The target was subunit IIA of a PTS cellobiose transporter from Actinomycetes, with the sequence: MDEDYEVAFQLIATAGNAKSEAVLAIRAAREGDFDGASKLMDSAQAQILDAHKLQTGLIQQEALGNPVPINIILVHAQDHLTSAMLMNDLAGELIELHSRVAAAGVSA

The starting design was a 72-residue minibinder, with the sequence: SGEPDRAIDVLSRSIDVVRSLPSSPKINTFLAAVEDLRADVAGGQLSEREARELNRQMAKVLARLEERRRNQ

The site was largely helical. Target residues Y5, F9, I12, A13, I72 and I73 formed a hydrophobic surface, bordered by M1 and the more polar E6, Q10, N71, H76 and H80, and the binder lay against it with its second and third helices. All structures and binding outcomes described here were predicted computationally, and none was measured. Each trial introduced one or two substitutions into the best binder so far, termed the reference.

The first trial combined D40N, in helix 2, with K60L, in helix 3. The aspartate had hydrogen-bonded to target H76 and H80, whereas the lysine had only grazed target Y5. The pair rendered the binder less potent in predicted binding and was discarded. No reliable pose was obtained. Removing the charge beside the histidines may have weakened those bonds, but the two substitutions could not be assessed separately.

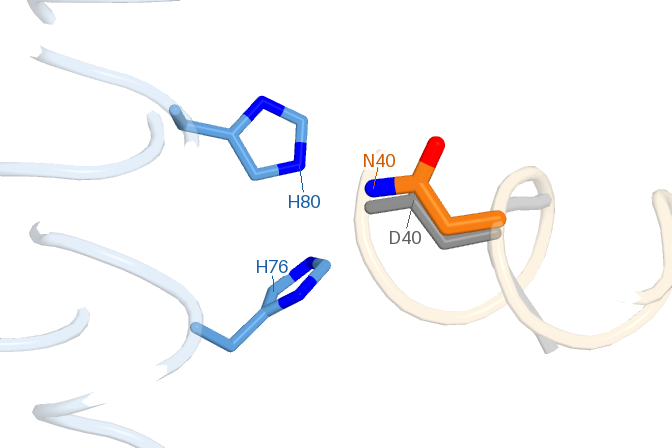
Binder substitution D40N is shown with the old side chain in gray, the new one in orange, and target H76 and H80 in blue. Here and below, any dashes link polar atoms that lie close in one sampled model; only those that persist from model to model count as bonds in the text.

The second trial tested L46F, at a loop position where leucine had scarcely reached target H76. The effect on predicted binding was favorable, and the variant became the reference. Phenylalanine packed against the histidine, suggesting that its larger, flat ring filled a gap left by leucine.

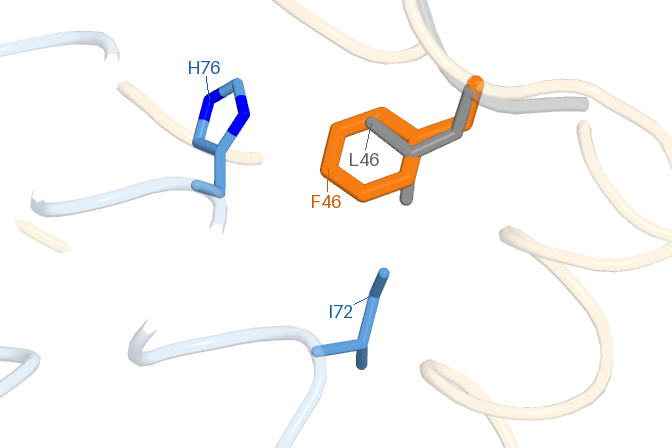
Binder substitution L46F is shown with target I72 and H76.

In the third trial, A33I was paired with F46R. The alanine, in helix 2, had rested against target F9 and I12, and the phenylalanine against target H76. Predicted binding deteriorated sharply, and the reference was retained. The variant could not be placed with confidence. Crowding by isoleucine and loss of the aromatic contact were both plausible causes.

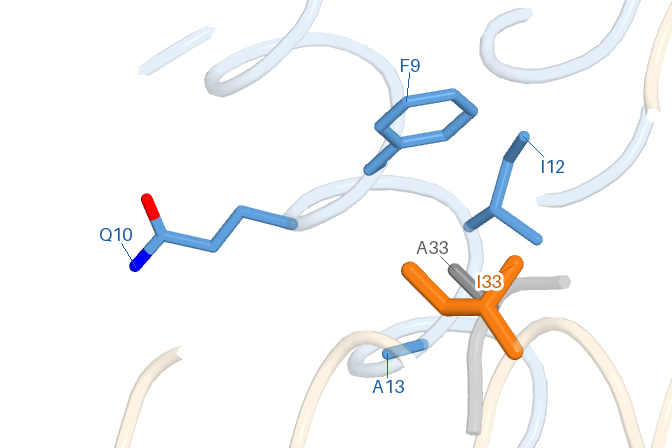
Binder substitution A33I is shown with target F9, Q10, I12 and A13.

The fourth trial, K26R, replaced a helix 2 lysine that had packed against target E6 and formed a salt bridge with it. With arginine in the sequence, expected affinity was essentially unchanged, and lysine was kept. Arginine lost the packing but preserved the salt bridge, so either positive side chain appeared adequate opposite the glutamate.

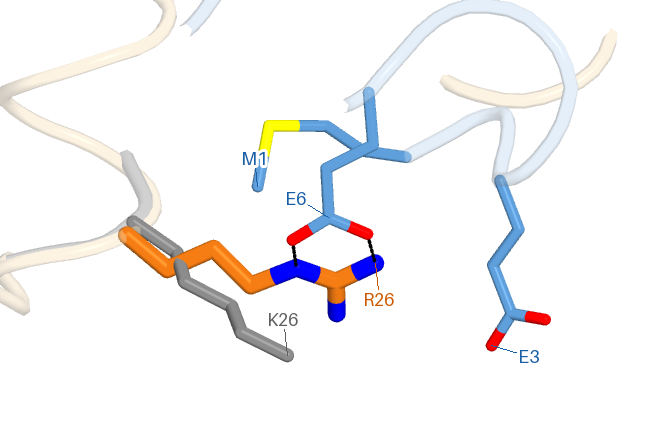
Binder substitution K26R is shown with target M1, E3 and E6.

The fifth trial introduced R64Q in helix 3, where arginine had lain against target D2 in a salt bridge. This left the binder neither more nor less potent in predicted binding, and the reference stood. Glutamine hydrogen-bonded to the backbone of target D2, while binder V61 gained contact with target M1. These interactions may have offset the lost charge pair.

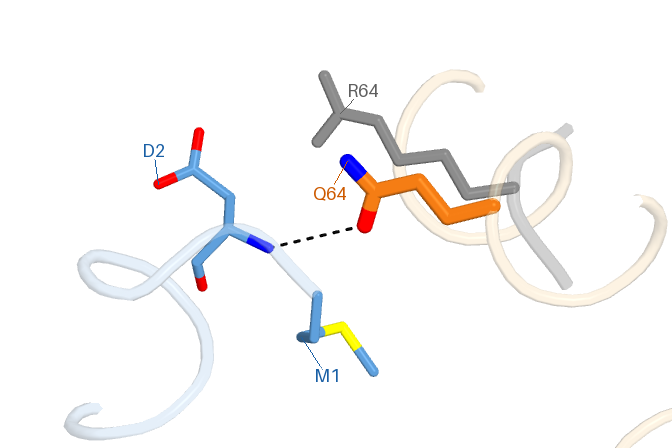
Binder substitution R64Q is shown with target M1 and D2.

In the sixth trial, Q57A shortened a helix 3 residue that had contacted target Y5, I72 and I73 and hydrogen-bonded to the backbone of the last. The computed effect on binding was neutral, and the substitution was not adopted. Alanine still touched target Y5 and I73. Elsewhere, binder K26 gained contact with target M1, and binder R64 lost its salt bridge to target D2. The glutamine's hydrogen bond therefore seemed dispensable.

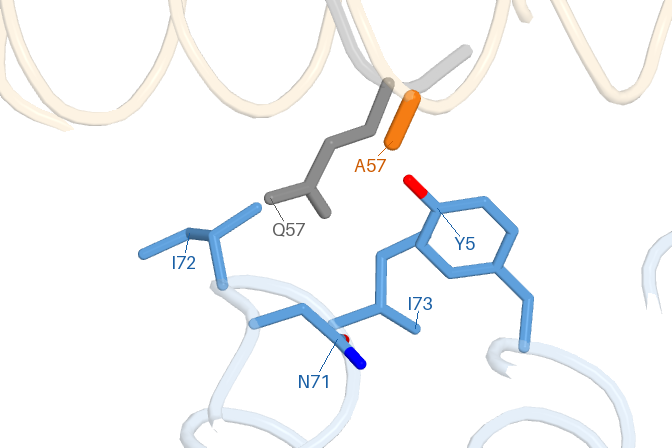
Binder substitution Q57A is shown with target Y5, N71, I72 and I73.

The seventh trial examined T29H in helix 2, where threonine had packed against target Q10. Modelled binding deteriorated relative to the reference, and threonine was retained. Histidine made only glancing contacts with target F9, Q10 and A13, perhaps because its rigid ring could not settle where the compact threonine had fitted.

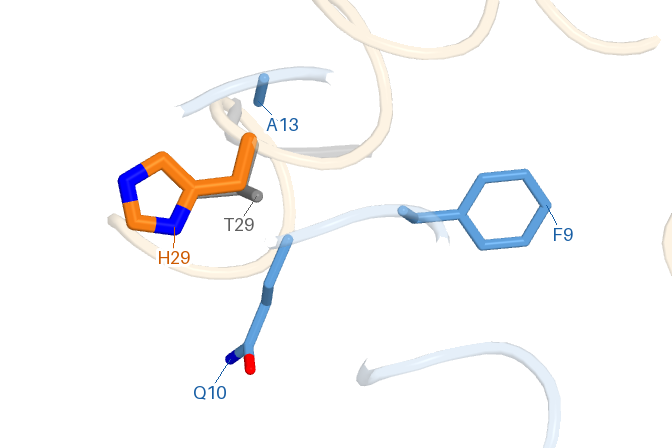
Binder substitution T29H is shown with target F9, Q10 and A13.

The eighth trial, D36Q, replaced a helix 2 aspartate that had only brushed target I12 and G16. Once glutamine was in place, predicted affinity was higher, and this variant became the reference. The new side chain packed against target I12 and H80. Its extra methylene probably supplied the reach, and a neutral amide should cost less to bury beside isoleucine than a carboxylate.

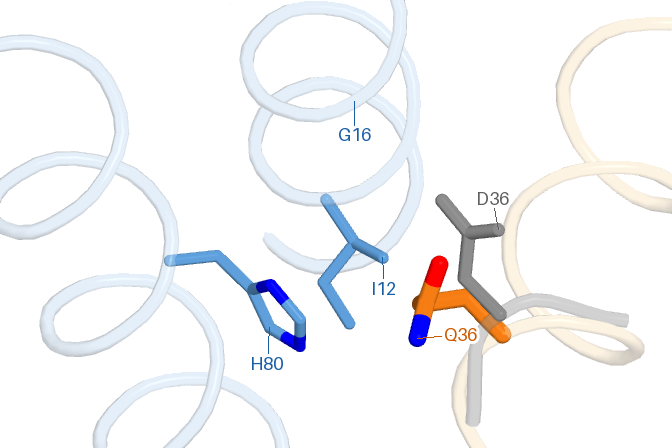
Binder substitution D36Q is shown with target I12, G16 and H80.

The ninth trial combined D40N with L54F. The aspartate had bonded to target H76 and H80, and the leucine, in helix 3, had packed against target I72 and I73. The pair rendered the binder far less potent in predicted binding and was rejected. No dependable pose emerged. Both variants containing D40N had now fared poorly, which cast suspicion on the asparagine, although the bulkier phenylalanine could also have crowded the isoleucines.

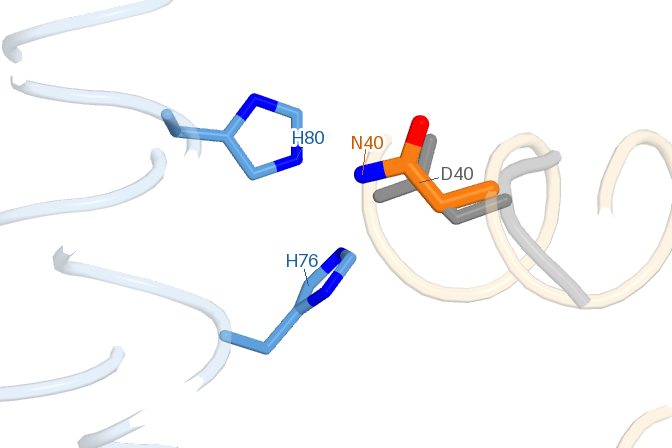
Binder substitution D40N is shown with target H76 and H80, with the variant superimposed on the earlier design's pose.

The tenth trial tested V61F in helix 3, where valine had sat against target Y5 and F9. The effect on predicted binding was detrimental, and valine was kept. Phenylalanine touched the same residues, and binder Q57 gained a hydrogen bond to target Y5. The contacts thus did not explain the decline, though the larger ring may have strained the fit.

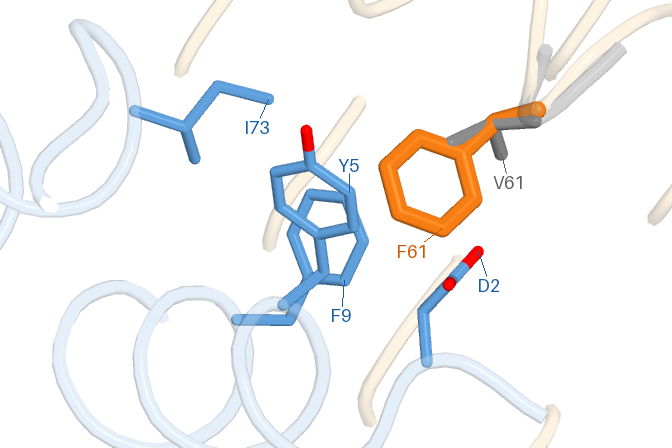
Binder substitution V61F is shown with target D2, Y5, F9 and I73.

In the eleventh trial, F46I replaced the loop phenylalanine, which in the current reference contacted both target I72 and H76. Computed binding deteriorated greatly, and the reference stood. Isoleucine retained contact with the histidine alone. Since leucine had also been inferior here, the position appeared to favor the reach and flat face of an aromatic ring over hydrophobicity as such.

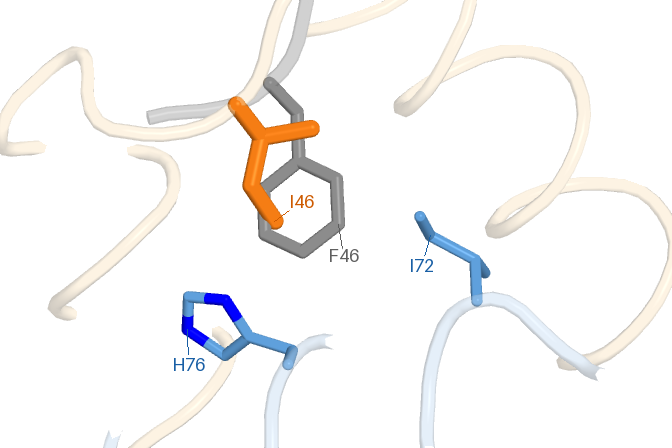
Binder substitution F46I is shown with target I72 and H76.

The twelfth trial introduced A33Y, where the alanine methyl group had met target F9 and I12. With tyrosine in the sequence, expected affinity was much lower, and the variant was discarded. Its pose was too uncertain for contacts to be assigned. Helix 2 probably approached the target too closely at this point to admit a large ring.

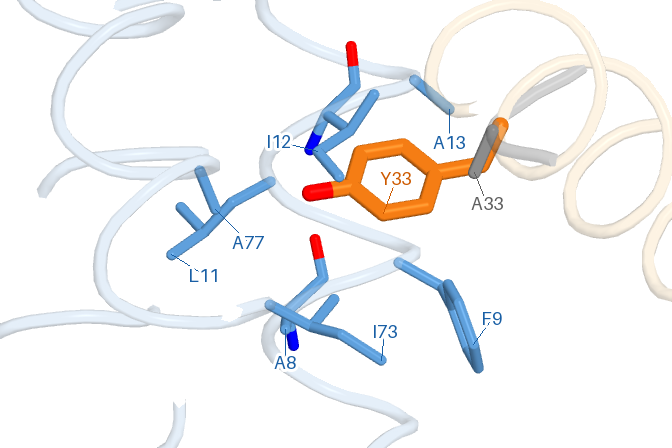
Binder substitution A33Y is shown on the earlier design's pose, with target A8, F9, L11, I12, A13, I73 and A77.

The thirteenth trial paired T29V with Q36M. The threonine had contacted target Q10, and the glutamine target I12 and H80. Together the substitutions rendered the binder less potent in modelled binding, and neither was carried forward. Valine still met target Q10, while methionine lay against target I12, A13 and G16 and no longer against H80. Binder Q57 also lost its packing against target I73. Either lost contact may have mattered, and the cost could not be assigned to one substitution.

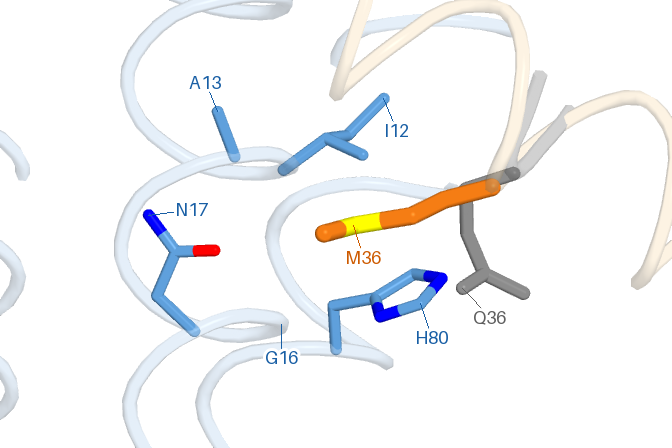
Binder substitution Q36M is shown with target I12, A13, G16, N17 and H80.

The fourteenth trial tested A33I alone, again replacing the alanine that faced target F9 and I12. The predicted effect on binding was strongly detrimental, and alanine was retained. No reliable pose was found. Isoleucine was thus sufficient for a large loss without F46R, and its agreement with tyrosine pointed to a limit on side-chain size.

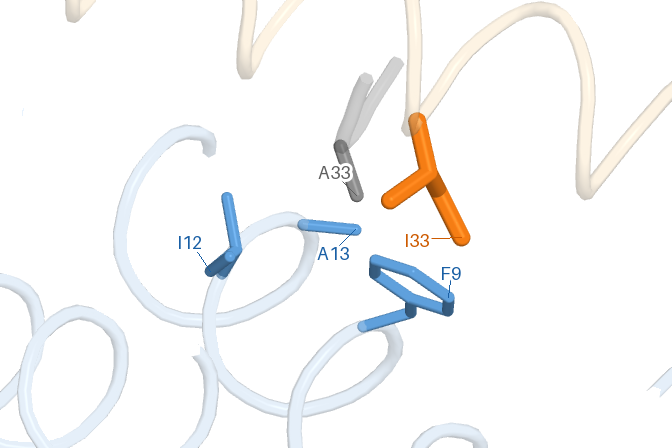
Binder substitution A33I is shown with target F9, I12 and A13.

In the fifteenth trial, Q57E altered a glutamine that by then packed against target Y5 and I73. Predicted binding improved, and the variant became the reference. Glutamate kept both contacts, added one with target N71 and hydrogen-bonded to target Y5. A carboxylate is a strong acceptor for a tyrosine hydroxyl, which could explain a gain at a position where glutamine had done no better than alanine.

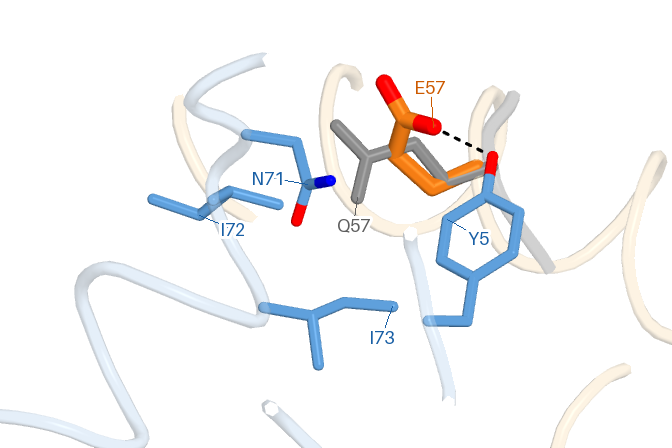
Binder substitution Q57E is shown with target Y5, N71, I72 and I73.

The sixteenth trial combined G2S with F30I. The glycine, in the N-terminal loop, had made no persistent contact, while the phenylalanine, in helix 2, had packed against target F9. Once both were in the sequence, computed affinity was higher, and both entered the reference. Serine likewise had no steady partner, whereas isoleucine contacted target M1 as well as F9. Improved hydrophobic packing was a plausible explanation, but neither substitution was tested alone.

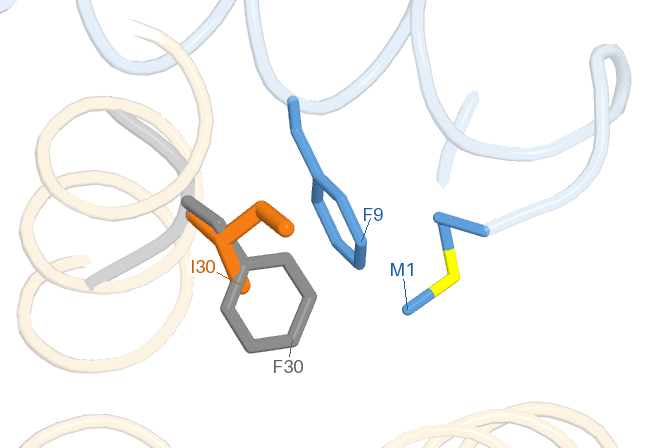
Binder substitution F30I is shown with target M1 and F9.

The seventeenth trial introduced K26Y and L37S, both in helix 2. The lysine had formed the salt bridge with target E6, and the leucine had packed against target I12 and H76. The pair rendered the binder far less potent in predicted binding and was rejected. The binder adopted a different pose, in which tyrosine lay against target K19, V23 and M87 and hydrogen-bonded to target N88, while serine bonded to target H98. Removing a charge pair and a hydrophobic contact together probably destabilized the original arrangement.

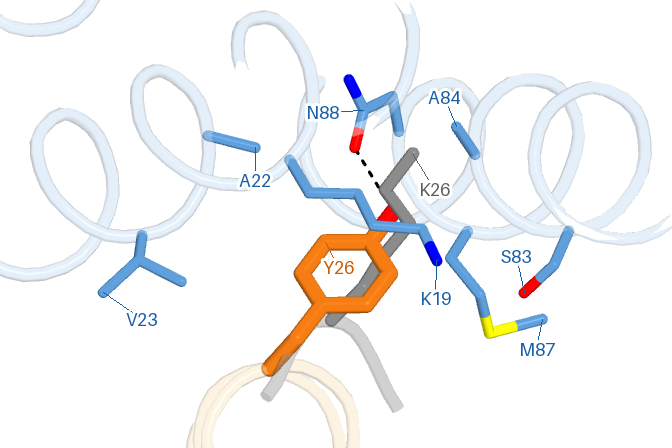
Binder substitution K26Y is shown with target K19, A22, V23, S83, A84, M87 and N88, with the old binder superimposed on the new pose.

The eighteenth trial, E50D, shortened a helix 3 glutamate that had rested against target I72. The effect on modelled binding was neutral, and glutamate was kept. Aspartate made the same contact with the same charge, suggesting that the exact length mattered little.

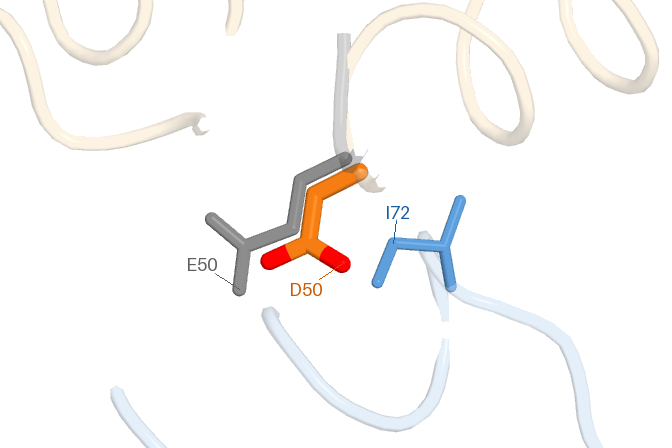
Binder substitution E50D is shown with target I72.

In the nineteenth trial, D40I replaced the aspartate that had packed against target H76 and hydrogen-bonded to both it and target H80. Predicted binding deteriorated sharply, and the reference stood. Isoleucine packed only against target H80, while binder Q36 switched from packing against that histidine to hydrogen-bonding with it. This evidently did not compensate for the lost carboxylate, a reading consistent with both variants containing D40N.

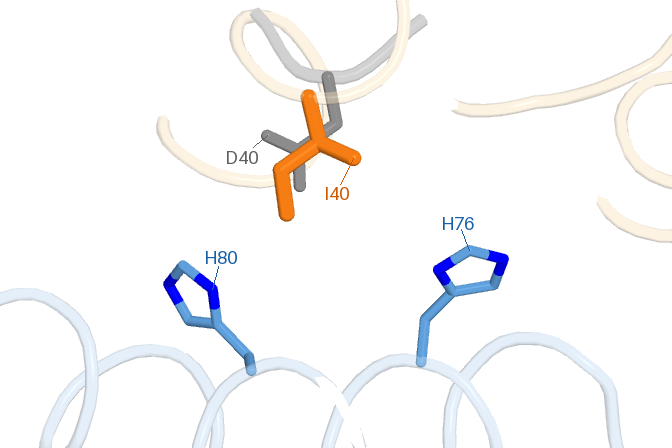
Binder substitution D40I is shown with target H76 and H80.

The best design overall was that of the sixteenth trial, which carried G2S, F30I, D36Q, L46F and Q57E. It was predicted to bind far better than the starting design, and its interface was modelled with confidence.

Its sequence was: SSEPDRAIDVLSRSIDVVRSLPSSPKINTILAAVEQLRADVAGGQFSEREARELNREMAKVLARLEERRRNQ

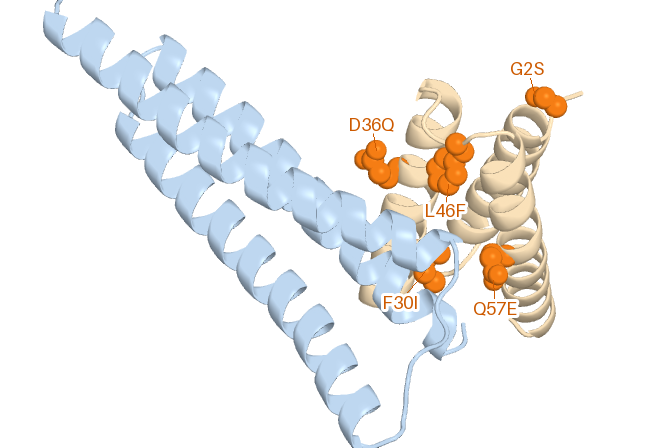
The whole final complex is shown with the target in pale blue, the binder in pale orange, and side chains that differ from the start as orange spheres.

Taken together, the predictions favored compact hydrophobic side chains over the target surface formed by M1, Y5, F9 and I12, supplied by binder I30, A33, V34, L37 and V61. Around target H76 and H80, they favored a hydrogen-bonding aspartate at binder position 40, an aromatic ring at 46 and glutamine at 36. Glutamate was preferred at binder position 57, opposite target Y5, while binder L54 covered target I72 and I73. The support for binder I30, L37 and L54 came only from paired substitutions, and V34 was never varied. The margins were more permissive, accepting lysine or arginine at binder position 26, either acidic residue at 50, and arginine or glutamine at 64.

The changes to avoid, according to the predictions, were above all a bulky residue at binder position 33, loss of the carboxylate at 40 and loss of the ring at 46. Rings in place of the compact side chains at 29 and 61 were also disfavored, as was removing the positive charge at 26 together with the leucine at 37.